Researcher: The target is UPF0291 protein E7563_06985, from Eubacteriales.

Target sequence: MDSTLRRINELAKKKRETGLTPEEQAEQKELYKVYLGGIRTQFESTLDNVSVKDENGKVVPFKEAYPKKQG

Starting minibinder: SDAELLKILKQAVKQYDIVTEINRDFPDLKKETEEARKAVTEIAESVARALADQGFYDLAKYVYALRSEDFYDSRELIELIEEEIEEEEQ

Computed backbone of the complex, before any changes:
């Protein structure tokens, strides 16, 4: 993810300053697809490691205390 | 911990802005950006609910405004989150 974001930022800067070649435009679009497709998984993985305190001060996993209401 | 929740929220707000920019610049990726924005919004709201329960009511209120028609400046929200992180890490 970090290398994807770095390359995205490089291409965005180049686009603003000089423009992109057709090959660079295609690369940018593919990088954005990778980035967008990974967002949910990245956050879900991060939240897997988070704990919170309940009203009694007891430490419980975030996903147990705040489960998703997903159909 | 509260600090972890705050850092995740900050990341979610930043990603929301990036997705919005991609949607503007690449309309043929609308399906991907809509799904990504939904994911970020759902995550930000669940983290905000946890933060509200920990006493961060003002911060959680700003997050809920991201979803509504009363959209806040994300820079102001990020600054507030950073202030709270600094306090939690002292």
């Amino acid at each position: 993810m970090d290398s994807t974001l770095r390359r995205i930022n490089e291409l965005a800067k180049k686009k603003r300053e000089t423009g992109l070649t057709p090959e660079e435009q295609a690369e940018q679009k593919e990088l954005y697809k990778v980035y967008l497709g990974g967002i949910r998984t990245q956050f879900e993985s991060t939240l897997d490691n988070v704990s919170v305190k309940d009203e009694n001060g007891k430490v419980v996993p975030f996903k147990e205390a705040y489960p998703k209401k997903q159909g | 911990s509260d600090a972890e929740l705050l850092k995740i929220l900050k990341q979610a707000v930043k990603q929301y802005d990036i997705v919005t920019e991609i949607n503007r610049d690449f309309p043929d990726l609308k399906k991907e950006t809509e799904e990504a924005r939904k994911a970020v919004t759902e995550i930000a709201e669940s983290v905000a609910r946890a933060l509200a329960d920990q006493g961060f009511y003002d911060l959680a209120k700003y997050v809920y405004a991201l979803r509504s028609e009363d959209f806040y400046d994300s820079r102001e929200l990020i600054e507030l989150i950073e202030e709270e992180i600094e306090e939690e890490e002292q």

All structures and binding effects discussed here are computed, not measured.

What happens with p.Glu4Gln and p.Asp28Glu in the binder?

Modeller: Predicted affinity is essentially unchanged, so the starting design remains the reference. Glu4 only grazes the target, whereas Gln4 hydrogen-bonds to the backbone of its Asn49 and rests against Val50. Glu28 keeps the salt bridge that Asp28 makes with target Lys29. The added contacts bring no net benefit.

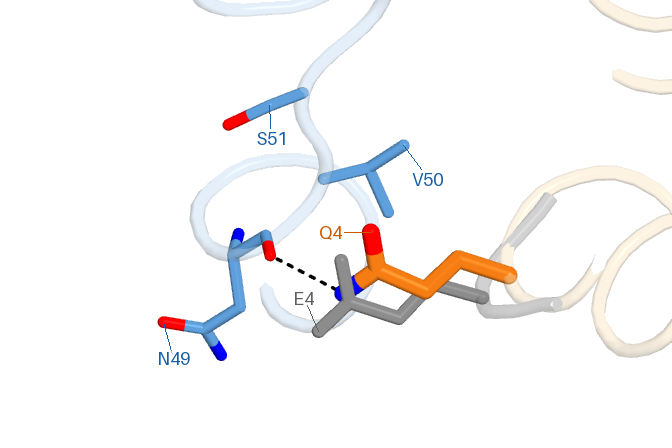
Close-up of p.Glu4Gln by target Asn49, Val50 and Ser51, with the old side chain gray, the new one orange and target residues blue. The close-ups each come from a single predicted structure, whose polar contacts are dashed; a bond that most other predictions lack is treated as absent in the text.

Researcher: And p.Phe26Ala?

Modeller: This is expected to enhance affinity, and it becomes the reference. In a binder loop, Phe26 lies against target Gln28, Lys29 and Tyr32; alanine retains the last two. Removing the ring may let the neighbouring helix end settle closer, since binder Asp25 gains a salt bridge with target Lys15 and a hydrogen bond to Tyr32.

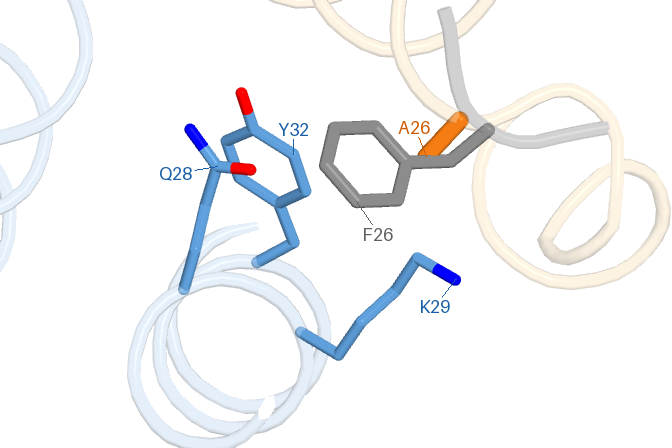
The p.Phe26Ala site with target Gln28, Lys29 and Tyr32.

Researcher: What about p.Ser46Phe with p.Asp53Leu, in the second helix?

Modeller: The predicted effect is negative. Ser46 hardly reaches the target, while Phe46 meets its Phe62, Tyr66 and Lys68. Leu53 still touches target Tyr66 but cannot form the aspartate's hydrogen bond. That loss may outweigh the new packing, though either mutation could be responsible.

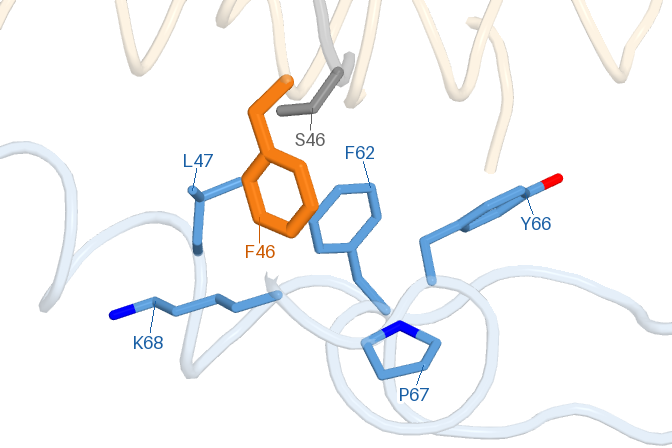
The p.Ser46Phe mutation near target Phe62, Tyr66 and Lys68.

Researcher: How do p.Ile18Phe and p.Ile22Asn fare, in the first helix?

Modeller: They are expected to reduce affinity. Phe18 keeps the isoleucine's partners, target Leu5 and Tyr35. Ile22, however, spans target Tyr32, Tyr35 and Leu36, and Asn22 holds only Tyr32. A small polar side chain probably covers this hydrophobic patch poorly.

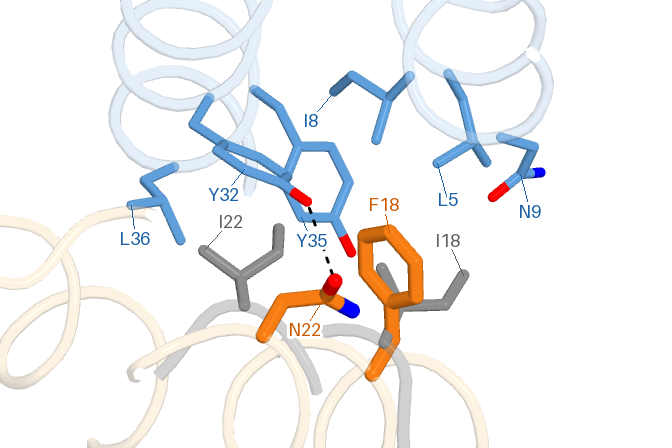
Both p.Ile18Phe and p.Ile22Asn, with target residues including Leu5, Tyr32, Tyr35 and Leu36.

Researcher: Suppose we combine p.Glu4Ser, p.Ile22Glu and p.Val47Tyr?

Modeller: The predicted effect is strongly negative. No reliable binding arrangement emerges, so the new contacts are unknown. Glu22 could put a charge on the hydrophobic patch, and Tyr47 could be too large where valine meets target Phe62, but both explanations are conjecture.

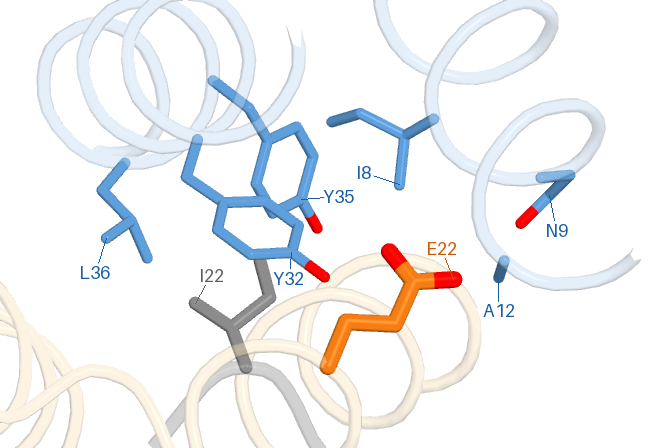
The p.Ile22Glu mutation, with the variant laid onto the earlier design's pose, near target Tyr32, Tyr35 and Leu36.

Researcher: What do p.Ser1Tyr and p.Thr33Val do?

Modeller: Together they lower predicted affinity. Ser1 makes a backbone-to-backbone hydrogen bond with Ser51 in a target strand. Tyr1 lies against target Ser51, Lys53 and Val59 without that bond, while Val33 touches target Leu36 just as threonine does. The lost backbone pairing is a plausible cause.

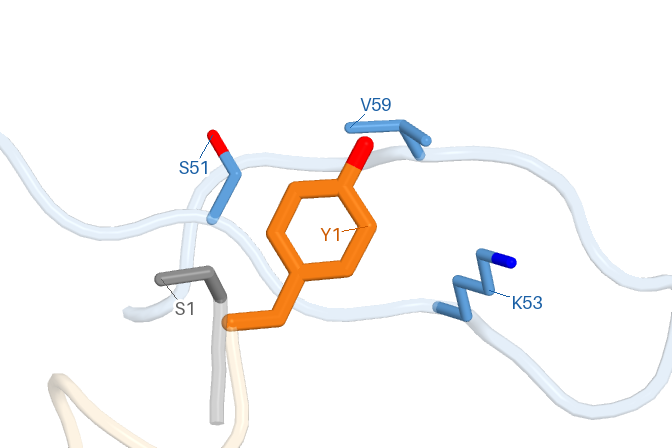
The p.Ser1Tyr mutation beside target Ser51, Lys53 and Val59.

Researcher: And p.Ile18Phe paired with p.Ile43Val?

Modeller: The predicted effect is neutral, and the reference stays. Phe18 adds target Ile8 to its contacts, and the shorter Val43 still reaches target Phe43. Since phenylalanine is tolerated here, suspicion for the earlier loss with this mutation falls more on its companion, p.Ile22Asn.

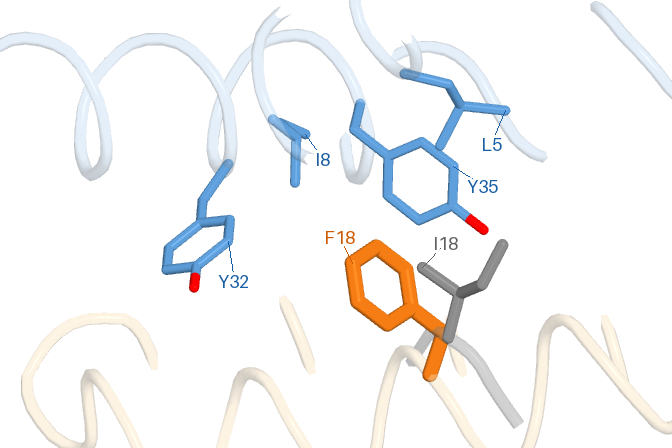
The p.Ile18Phe mutation among target Leu5, Ile8, Tyr32 and Tyr35.

Researcher: What comes of p.Ile18Leu, p.Ala36Leu and p.Arg67Tyr?

Modeller: Expected affinity falls sharply. Leu18 keeps the same partners, and binder position 67 has no lasting target contact before or after. Ala36 touches only target Leu36; its replacement also reaches Ile39 and Arg40. Meanwhile binder Asp25, Ala26 and Glu32 lose packing, so the added bulk may wedge the helices apart.

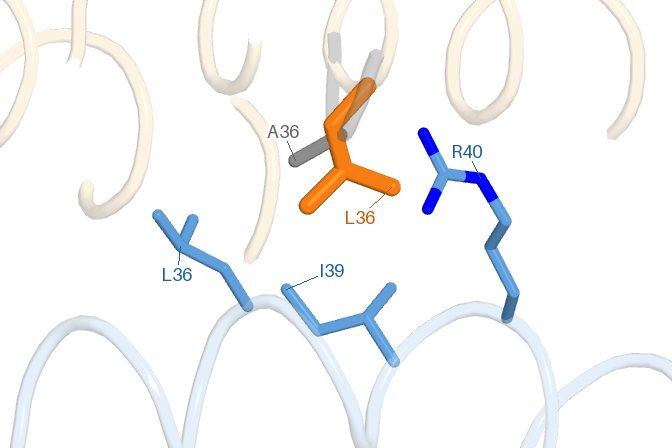
The p.Ala36Leu mutation facing target Leu36, Ile39 and Arg40.

Researcher: How about p.Glu42Lys, p.Glu45Trp and p.Ser46Pro?

Modeller: For this variant, the predicted effect is negative. Replacing Glu42 with a positive charge removes its salt bridge to target Arg40, and binder Glu35 loses its bridge to that arginine too. Trp45, like the glutamate before it, makes no stable target contact. Pro46 touches target Phe62, but proline may also distort the helix.

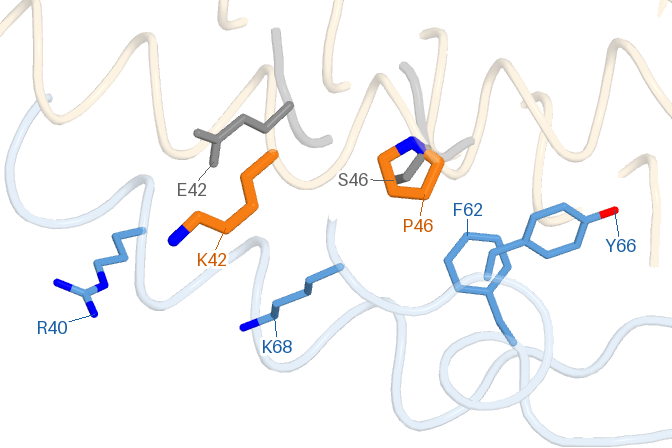
The p.Ser46Pro and p.Glu42Lys mutations with target Arg40, Phe62, Tyr66 and Lys68.

Researcher: What about p.Ile18Leu, p.Ala26Glu and p.Ala36Ile?

Modeller: That combination is expected to reduce affinity. Leu18 loses target Leu5, and Glu26 loses target Lys29 despite their opposite charges. Ile36 adds a contact with target Ile39. Again a larger residue at binder position 36 accompanies losses elsewhere, although its own share is unclear.

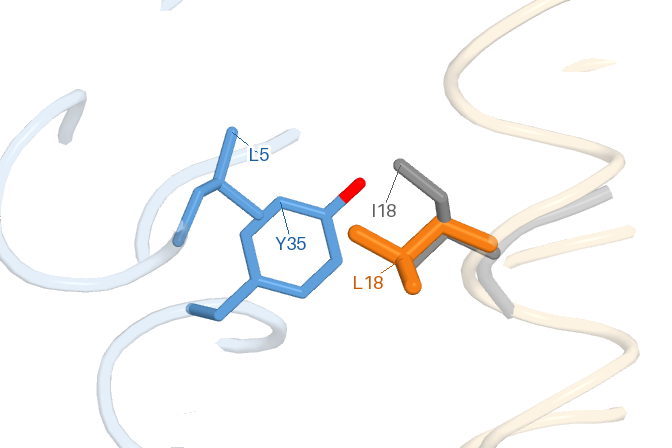
The p.Ile18Leu mutation with target Leu5 and Tyr35.

Researcher: And p.Ile22Trp, p.Ala36Val and p.Arg67Gln?

Modeller: Their predicted effect is negative. Trp22 reaches target Leu5 and Ile8 and hydrogen-bonds to Asn9, but gives up Leu36. Val36 adds target Tyr35, while Gln67 stays off the interface. Binder Ile18 and Val19 lose packing, and Asp28 replaces Asp25 in pairing with target Lys15. The extra bulk seems to shift the fit.

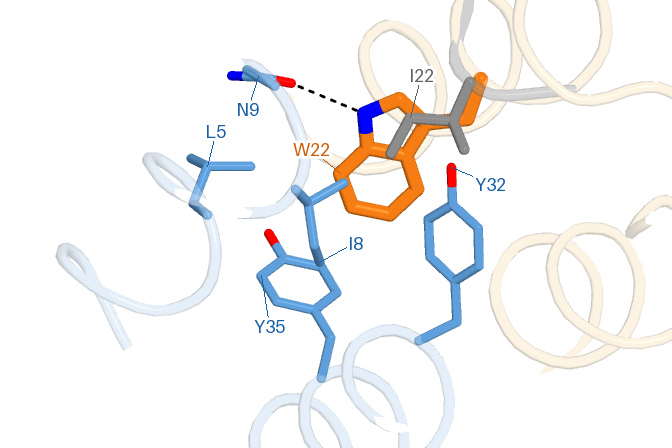
The p.Ile22Trp mutation, with the old binder laid onto the new pose, near target Leu5, Ile8, Asn9, Tyr32 and Tyr35.

Researcher: What does p.Ile18Arg do alone?

Modeller: It leaves predicted affinity about level and is not kept. Arginine preserves the packing on target Leu5 and Tyr35 and adds a hydrogen bond to Asn9. Its long aliphatic stem can stand in for isoleucine, while the cost of partly burying a charge may offset the new bond.

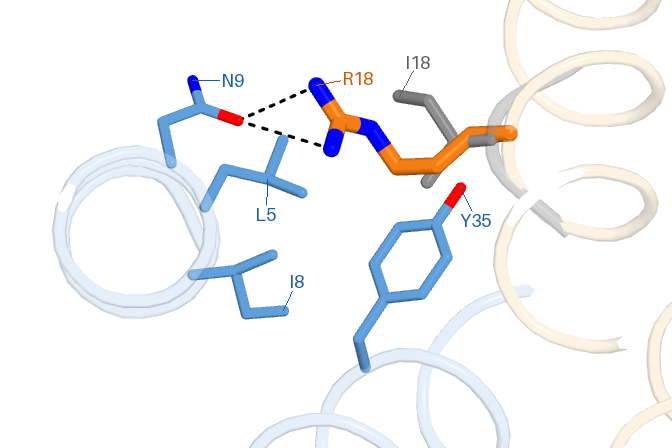
The p.Ile18Arg mutation with target Leu5, Ile8, Asn9 and Tyr35.

Researcher: How does a variant with p.Glu4Gln, p.Val19Thr and p.Ala39Asn compare?

Modeller: It is expected to reduce affinity. Gln4 touches target Val50, but the more polar Thr19 largely loses valine's hold on target Leu36. Asn39 adds a hydrogen bond to target Arg40, whose salt bridges with binder Glu35 and Glu42 both disappear. Either the looser packing or that exchange could explain the decline.

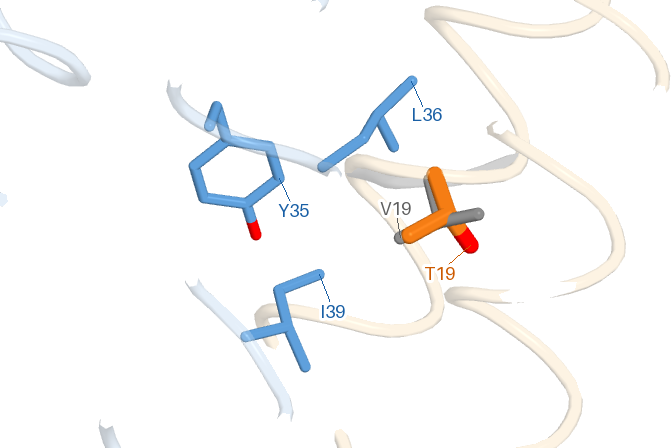
The p.Val19Thr mutation near target Tyr35, Leu36 and Ile39.

Researcher: What about p.Ala36Ser with p.Val47Tyr?

Modeller: The predicted effect is large and negative. Ser36 hydrogen-bonds to the backbone of target Leu36, and Tyr47 contacts target Leu47 as well as Phe62. However, binder Ser1 loses its backbone bond, and binder Leu5 and Ile8 each lose a packing partner. The ring may displace the start of the first helix. Both variants containing it fare much worse, though neither isolates it.

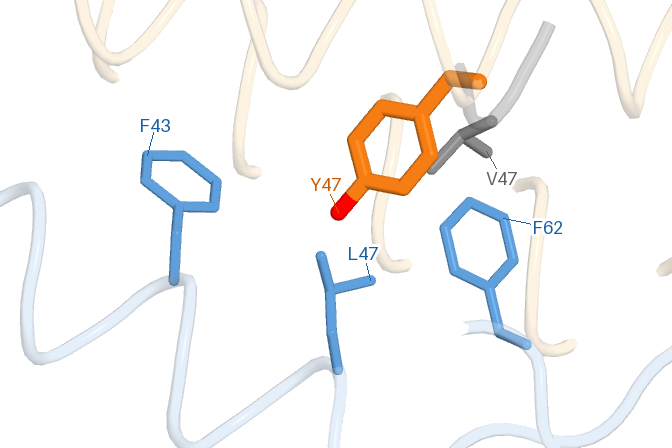
The p.Val47Tyr mutation among target Phe43, Leu47 and Phe62.

Researcher: And p.Ala12Leu, p.Ile18Arg and p.Ser46Arg together?

Modeller: The predicted effect is positive, and all three enter the reference. Leu12 offers target Phe43 a larger hydrophobic partner than alanine, and Arg18 again bonds to target Asn9. Unlike the short serine, Arg46 forms a salt bridge with target Glu44, hydrogen-bonds to the Tyr66 backbone and lies along Phe62, Pro67 and Lys68. Because p.Ile18Arg alone is neutral, the gain probably involves one or both of the others.

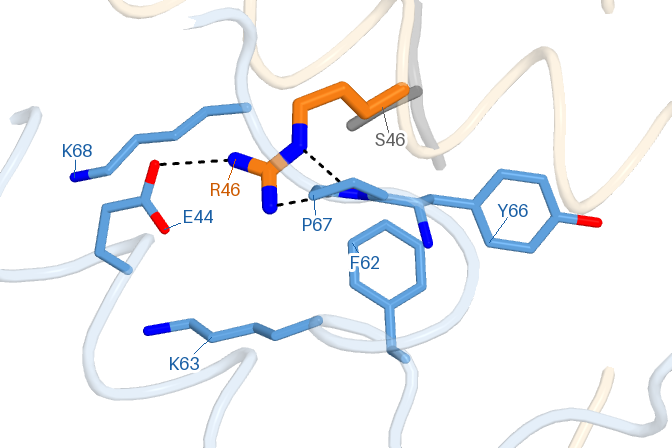
The p.Ser46Arg mutation with target residues including Glu44, Phe62, Tyr66, Pro67 and Lys68.

Researcher: What happens with p.Ala3Leu and p.Gln15Ser?

Modeller: The pair is expected to enhance affinity and is carried forward as the reference. Ser15 keeps glutamine's hydrogen bond to target Tyr35 and its contact with Phe43, while no longer packing against Tyr35. Binder position 3 makes no persistent target contact with either residue, and Arg18 loses target Leu5. These contacts do not explain the gain.

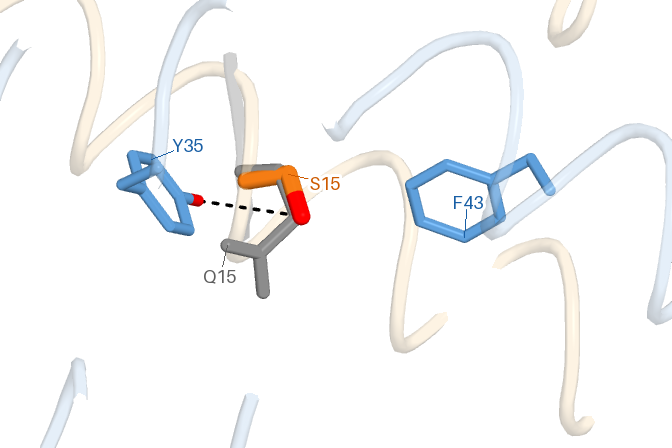
The p.Gln15Ser mutation with target Tyr35 and Phe43.

Researcher: What about p.Asp28Glu by itself?

Modeller: No appreciable change is predicted, so Asp28 stays. The longer glutamate only brushes target Lys29, and the salt bridge is lost. This loop interaction apparently contributes little.

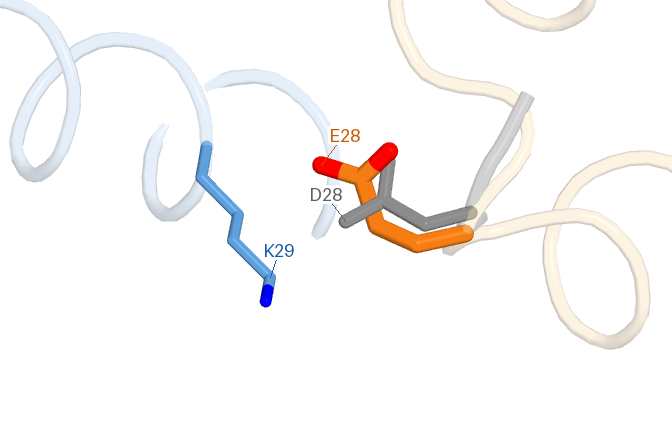
The p.Asp28Glu mutation beside target Lys29.

Researcher: And p.Arg49Lys?

Modeller: Expected affinity is much the same, and the reference stands. Both side chains rest on target Tyr66. Lysine avoids arginine's close approach to the like-charged target Lys69, but any repulsion relieved seems unimportant.

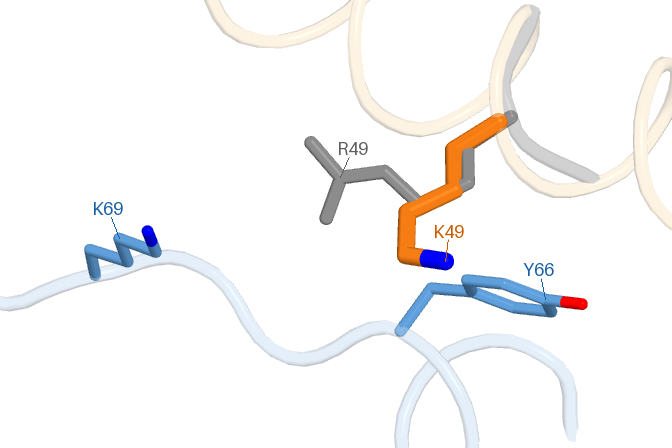
The p.Arg49Lys mutation near target Tyr66 and Lys69.

Researcher: How does p.Val40Ile fare?

Modeller: Its predicted effect is neutral, so valine is retained. Either residue contacts target Ile39, and the extra carbon finds no new partner.

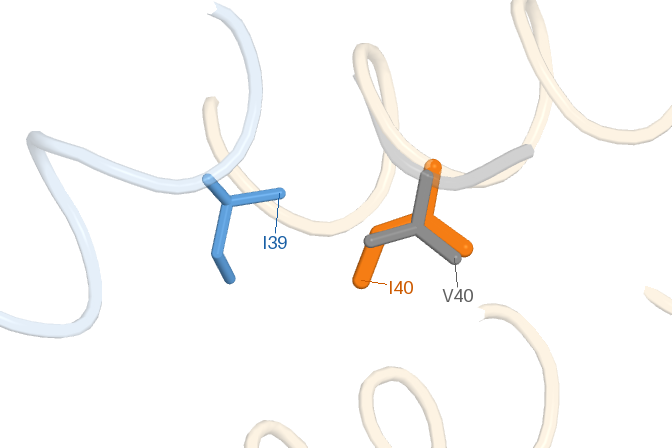
The p.Val40Ile mutation against target Ile39.

Researcher: Which design is best overall?

Modeller: The one carrying p.Ala3Leu, p.Ala12Leu, p.Gln15Ser, p.Ile18Arg, p.Phe26Ala and p.Ser46Arg. Its modelled interface is confident, and its predicted affinity is far better than that of the starting design.

Final sequence: SDLELLKILKQLVKSYDRVTEINRDAPDLKKETEEARKAVTEIAERVARALADQGFYDLAKYVYALRSEDFYDSRELIELIEEEIEEEEQ

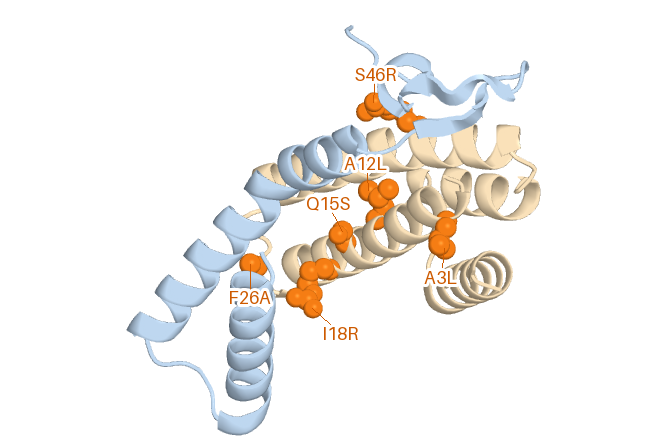
The whole final complex, with the target pale blue, the binder pale orange and side chains that differ from the start as orange spheres.

Researcher: So what does this target want from a binder?

Modeller: The predictions favor a close-fitting hydrophobic face. Binder Val19 and Ile22 cover the target's Tyr32, Tyr35 and Leu36 patch; binder Leu12 and Ile43 meet target Phe43; and binder Leu5, Val47 and Ala50 meet target Phe62. Small residues seem to suit binder positions 26 and 36, while position 18 tolerates varied large ones.

Around this face, the favored design places polar groups by matching target partners: Arg46 by Glu44, Glu42 by Arg40, Asp25 by Lys15, Ser15 by Tyr35 and Asp53 by Tyr66. Binder Ser1 keeps its backbone bond to target Ser51.

The predictions argue against tyrosine at binder position 47, added bulk at 36, polar or very large residues at 22, proline at 46 and disrupting the salt bridges to target Arg40. These cautions all come from combined mutations, so individual blame remains uncertain. New contacts at one position often accompany losses elsewhere, so it is the fit of the whole interface that needs preserving.